The target is a DUF2203 family protein from Acidobacteriota.

Target sequence: MSRRFTLAEAGRLLPHVGRLIREAVRLKAEMAEAEALLQGVSHQITLSGGMVVDRSRALEARSQRDSSARGLKSALEKIEQTGCVVKDLDVGLVDFPTLFRGSEVYLCWKLDEPAIRFWHGVDEGFAGRKPIDQEFLDNHRGEPAK

Starting minibinder sequence: MKKSPIEKLKEKIDKIEEDREKQEKEAKKFGEDPKMQDFALALSDNLRIEVTRNPNDPNMFYAKAVPKN

The two are predicted to dock like this:
């Protein structure tokens, strides 16, 4: 079963998770850029029936796509190993499982937020997130991974 | 059930790996010329191509799309 964090534990891990998420967001964008280039060249070849292509530019794009994909896979694996759940790589949205009043909920953090200040229930997601208040602080706890 | 964006992304990454292996097999059809093999690998992901070397510029290749079947 997955790890459940206290707010303090999640906050301590946040610099590490933040670096990994930022890397993953960047790598996803780099992979998409390279794919767009390769798709564009393939499309032009199809439309023209044949064309002259620069070998070096094609190889650079393929290398970037493949390297970015490998790096992205690695970054996602490292984040999963912490016990966090990546929800959205376009905005860098991460949930940290925690317990509130005995039930699993999520501490919610988005890239570039200065701290973990929100939580939400399993079915509520980012749009339903609520500020962490004293009631939450008094009634939440963590649980180590097994 | 609908796949999450992260699940779709992981599937895409896995497909890139699978296609790379297929492309390595396809590149061997261009003989032992490393530059032609490299070029074939770079462009053959979703497109079957015929490649001709430019004798005046080793970095430029003529690529023509061919039907998959």
């Amino acid at each position: 079963m997955s790890r459940r964090f206290t707010l303090a534990e999640a906050g301590r891990l946040l610099p590490h998770v933040g670096r990994l998420i930022r890397e993953a967001v960047r790598l996803k964008a780099e992979m998409a850029e390279a794919e767009a280039l390769l798709q564009g060249v393939s499309h032009q070849i199809t439309l023209s029936g044949g064309m002259v292509v620069d070998r070096s530019r094609a190889l650079e794009a393929r290398s970037q796509r493949d390297s970015s994909a490998r790096g992205l896979k690695s970054a996602l694996e490292k984040i999963e190993q912490t016990g966090c759940v990546v929800k959205d790589l376009d905005v860098g949205l991460v949930d940290f499982p925690t317990l509130f009043r005995g039930s699993e909920v999520y501490l919610c953090w988005k890239l570039d937020e200065p701290a973990i200040r929100f939580w939400h229930g399993v079915d509520e997601g980012f749009a339903g997130r609520k500020p962490i208040d004293q009631e939450f602080l008094d009634n939440h706890r963590g649980e180590p991974a097994k | 059930m609908k796949k999450s964006p992260i699940e779709k992304l992981k599937e895409k990454i896995d497909k890139i790996e699978e296609d790379r292996e297929k492309q390595e097999k396809e590149a061997k059809k261009f003989g032992e010329d490393p530059k032609m093999q490299d070029f074939a690998l770079a462009l053959s992901d979703n497109l079957r191509i015929e490649v001709t070397r430019n004798p005046n510029d080793p970095n430029m290749f003529y690529a023509k799309a061919v039907p998959k079947n």

Every structure and every effect on binding described here is computed, not measured.

## Variant 1

With I to P at position 6, I to A at 16 and A to H at 42 in place, predicted binding falls below that of the reference, the best design so far (initially the starting binder). The binder's first helix originally rests I6 on target V86 and L89 and I16 on R65, while second-helix A42 meets target A58, L59 and R62. The variant cannot be placed reliably; proline may disturb the helix, and alanine may give up packing.

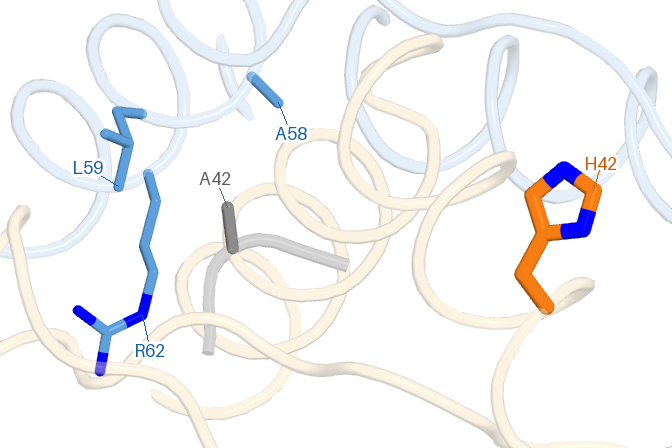
A to H at 42, overlaid on the reference pose, with the old side chain gray, the new orange, and target A58, L59 and R62 blue. Dashes in these pictures mark polar contacts in a single prediction; some don't hold up in repeat predictions, and the text doesn't count them.

## Variant 2

Bearing L to V at position 9, K to I at 12 and F to L at 39, the binder is predicted to bind less strongly. V9 adds contact with target L76 and L89, but I12 cannot form lysine's salt bridge to target E35, and second-helix L39 no longer reaches target V53. These losses may outweigh the added packing.

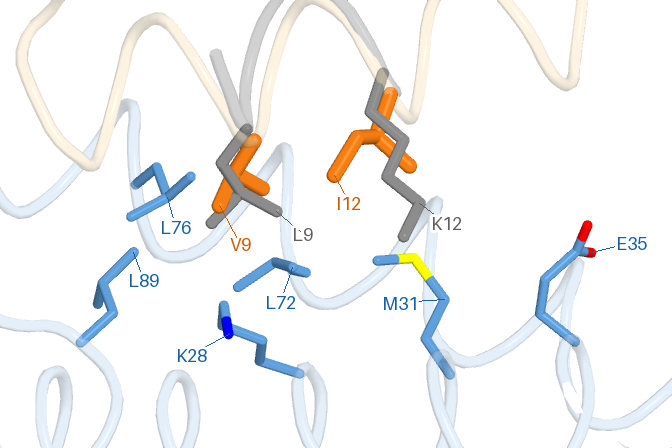
L to V at 9 and K to I at 12, near target M31, E35 and L72.

## Variant 3

When you put L to I at position 9, D to A at 14 and I to A at 16 into the binder, predicted affinity falls. I9 picks up target L76, and the replaced D14 only grazes target K73. The likelier cost is A16, too short to lean on target R65.

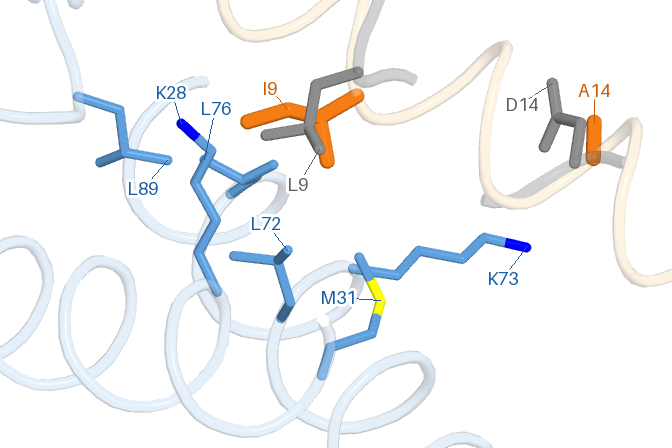
L to I at 9 and D to A at 14, near target L72, K73 and L76.

## Variant 4

With K to W at position 12, A to G at 63 and K to L at 64 in place, modelled binding stays about level. W12 trades a salt bridge for packing against target M31, A32 and E35. In the second strand, G63 loses target I45 and L64 only brushes G50. The backbone hydrogen bond from position 63 to target M51, which needs no side chain, survives.

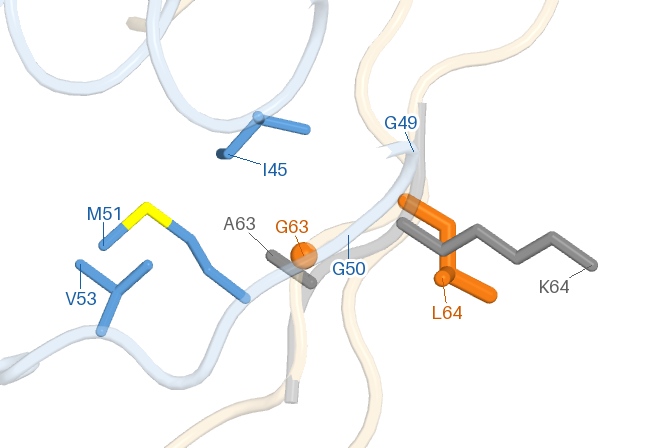
A to G at 63 and K to L at 64, near target I45, G50 and M51.

## Variant 5

Bearing K to Y at position 10, I to K at 13 and D to Q at 45, the binder is expected to bind far less strongly. No trustworthy complex emerges. The substitutions remove the charges that pair with target E80 and R65, and may force a lysine into the greasy site formed by target A69, L72 and the stem of K73.

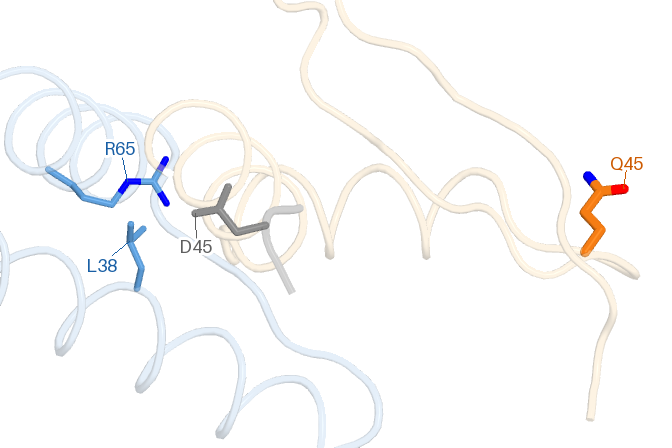
D to Q at 45, overlaid on the reference pose beside target L38 and R65.

## Variant 6

When you put K to Y at position 35, A to R at 42 and Y to R at 62 into the binder, predicted affinity roughly holds. Second-helix position 35 shifts from target R55 to L59 and R62. This new packing may offset binder R42's like charge beside target R62 and position 62's loosened hold on target G50 and M51.

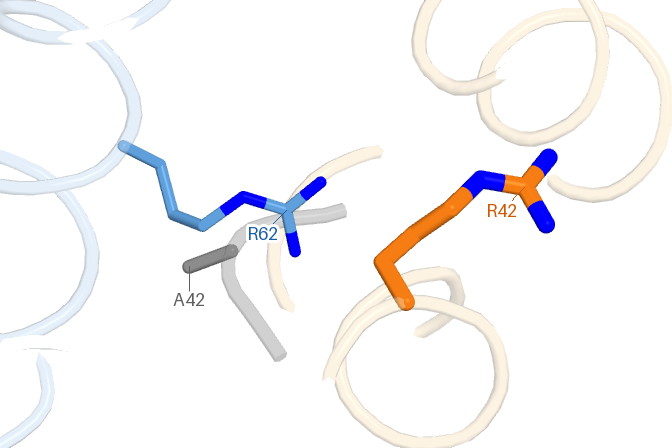
A to R at 42 beside target R62, with the reference overlaid on the new pose.

## Variant 7

With L to M at position 41, D to E at 45 and K to L at 64 in place, computed binding falls. Loop residue E45 preserves the salt bridge to target R65, and L64 also occurs in neutral variant 4. Suspicion therefore falls on M41, which loses leucine's packing and backbone hydrogen bond with target R62.

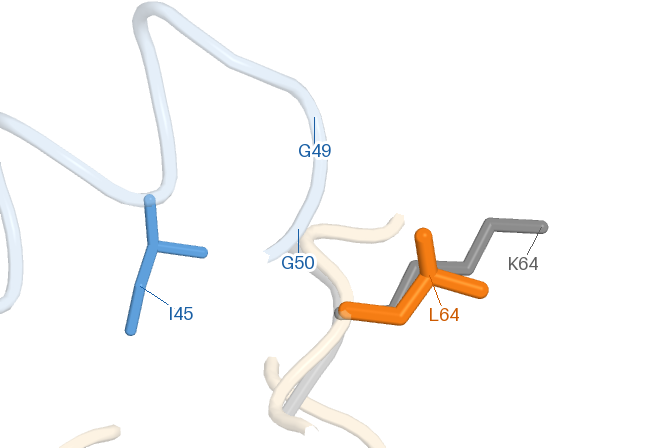
K to L at 64, near target I45, G49 and G50.

## Variant 8

Bearing I to N at position 13 and F to I at both 39 and 61, the binder is predicted to bind much more weakly. Its placement is uncertain. Polar asparagine probably suits target A69 and L72 poorly, and the binder also loses both aromatic rings from around target V53 and R55.

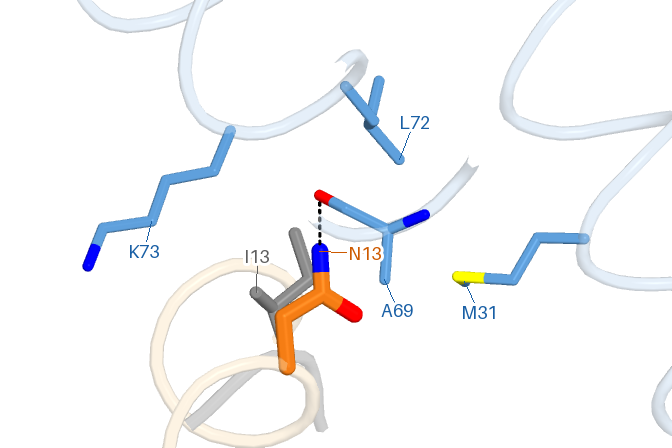
I to N at 13, near target A69, L72 and K73.

## Variant 9

When you put L to I at position 9, A to E at 42 and Y to V at 62 into the binder, modelled affinity changes little. I9 swaps target L72 for L89, E42 finds no lasting partner, and V62 only skims target M51 and V52. The contacts do not explain why these losses cost so little.

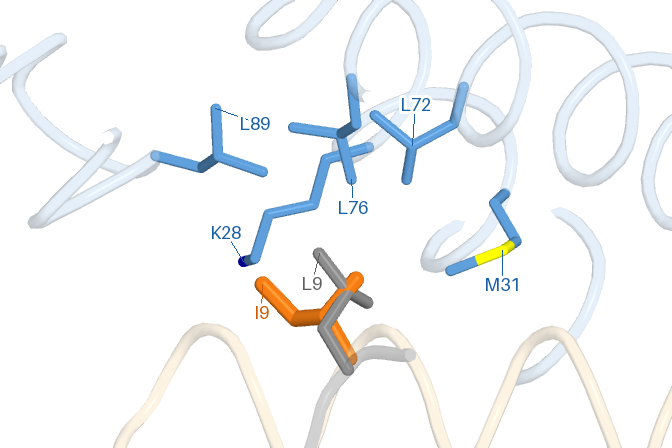
L to I at 9, near target K28, L72 and L89.

## Variant 10

With D to Q at position 45, K to Q at 64 and A to Q at 65 in place, predicted binding stays about level. Q45 exchanges the salt bridge to target R65 for contact with S42, and Q64 makes only glancing contacts. A new backbone hydrogen bond from Q65 to target G49 may compensate. The starting binder is still the reference.

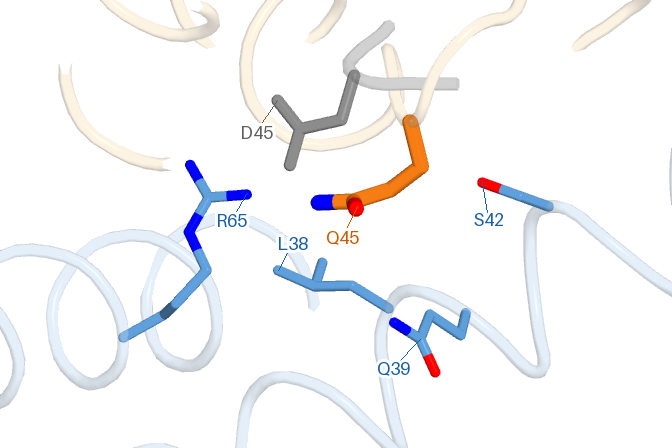
D to Q at 45, near target S42 and R65.

## Variant 11

Bearing K to Q at position 12, K to I at 35 and A to H at 42, the binder is predicted to bind more strongly. Q12 gives up the salt bridge to target E35. However, I35 takes over target A58, L59 and R62 from position 42, while H42 settles against target Q39 and S42. The second helix appears to reseat, with isoleucine suiting the nonpolar patch. This variant becomes the reference.

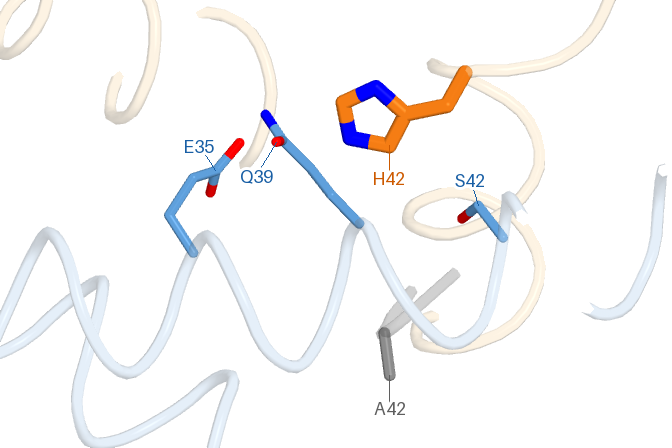
A to H at 42 near target E35, Q39 and S42, with the previous binder overlaid on the new pose.

## Variant 12

When you put Q to E at position 23, D to Q at 33 and F to Q at 61 into the binder, computed affinity roughly holds. E23 replaces a hydrogen bond to target R62 with a salt bridge to R65, perhaps balancing the bridge that loop position 33 loses with target R55. Q61 lacks the ring's packing but keeps its backbone bond to target V53.

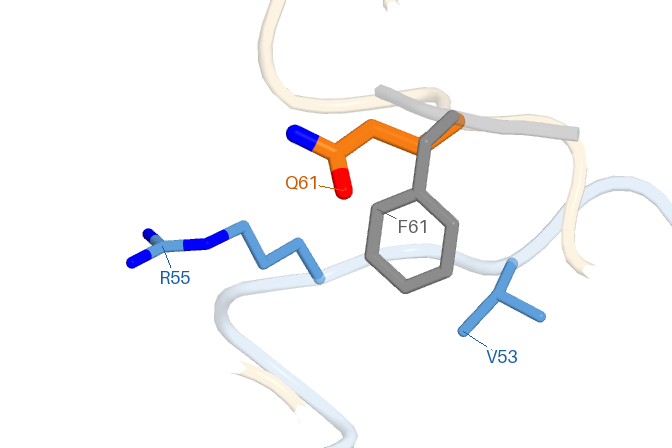
F to Q at 61, near target V53 and R55.

## Variant 13

With I to T at position 6, E to R at 24 and N to H at 59 in place, predicted binding falls. T6 still meets target V86, so polar losses seem the likelier cause. R24 forfeits glutamate's salt bridge to target R62, and loop residue H59 drops asparagine's hydrogen bonds to target D54 and S56.

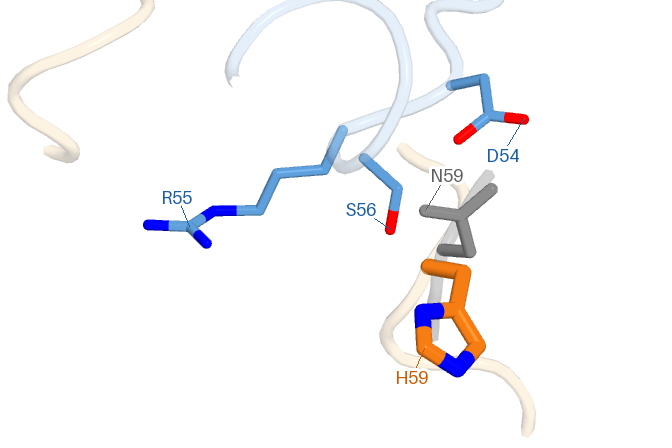
N to H at 59, near target D54, R55 and S56.

## Variant 14

Bearing L to I at position 9, E to F at 17 and H to A at 42, the binder is expected to bind with similar strength. I9 adds target L76 and L89, and F17 trades a salt bridge to target K73 for packing on D66, A69 and R70. That may make up for A42, which scarcely reaches target S42.

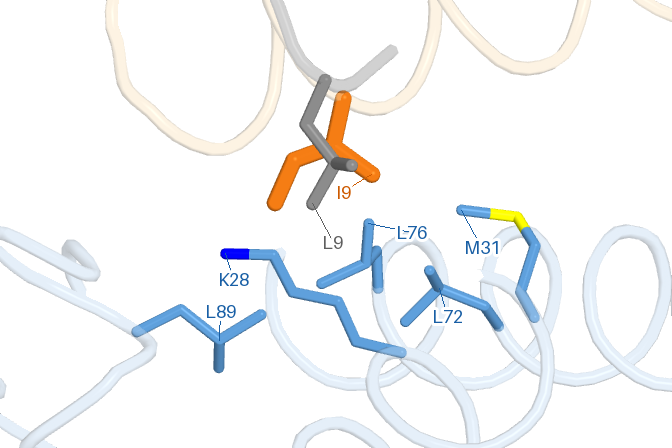
L to I at 9, near target L72, L76 and L89.

## Variant 15

When you put P to G at position 5, R to H at 20 and Y to H at 62 into the binder, predicted affinity rises sharply. First-helix H20 hydrogen-bonds to target D66 in place of arginine's salt bridge and, being mostly neutral, probably relieves repulsion from target R70. H62 stays against target G50 and M51 and adds a hydrogen bond to the G49 backbone. Position 5 has no stable contact before or after. All three substitutions enter the new reference, their individual contributions unresolved.

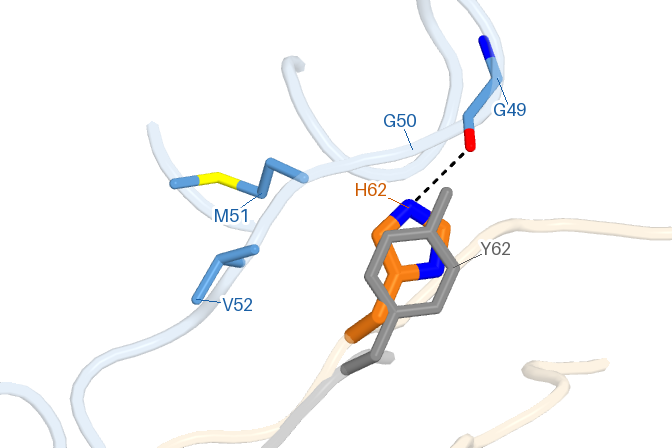
Y to H at 62, near target G49, G50 and M51.

## Variant 16

With I to V at position 13, I to R at 16 and P to A at 34 in place, modelled binding falls steeply. The shorter V13 loses target L72. R16 abandons packing on target M31, D66 and A69 and brings a positive charge beside R65. Both plausibly hurt, whereas position 34 only grazes target R62 either way.

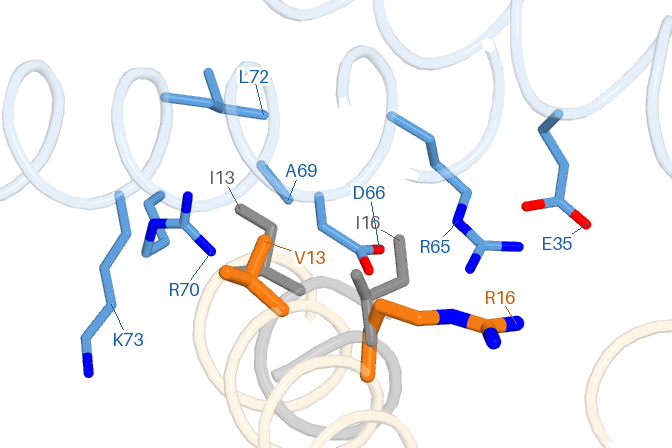
I to R at 16 and I to V at 13, near target R65, A69 and L72.

## What the predictions favor

The best design is variant 15, which also carries the substitutions of variant 11 and is predicted to bind far more strongly than the start.

Final sequence: MKKSGIEKLKEQIDKIEEDHEKQEKEAKKFGEDPIMQDFALHLSDNLRIEVTRNPNDPNMFHAKAVPKN

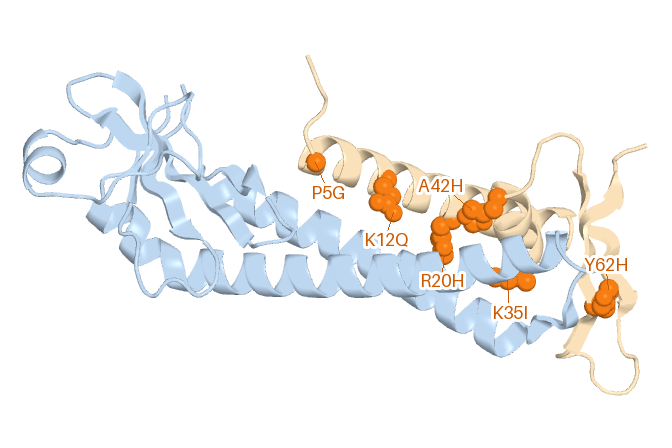
The final complex, with the target pale blue, the binder pale orange and the substituted side chains as orange spheres.

No substitution is tested alone, so each preference is an inference. On the binder's first helix, the predictions favor hydrophobic isoleucines at positions 6, 13 and 16, facing target V86, L72 and M31 respectively. Every variant replacing one fares worse, and far worse when I13 is involved. On the second helix, they favor nonpolar I35 against target A58 and L59, together with polar H42 beside target S42.

Binder positions 59 to 65 hold the target largely through backbone hydrogen bonds and tolerate several side-chain changes, though hydrogen-bonding N59 and H62 are favored. Acidic E24 complements target R62, and a neutral hydrogen-bond donor at position 20 suits target D66.

The predictions argue against shrinking the first-helix isoleucines or making them polar, and against positive charge at binder positions 13, 16, 20 and 24, which face target K73, R65, R70 and R62.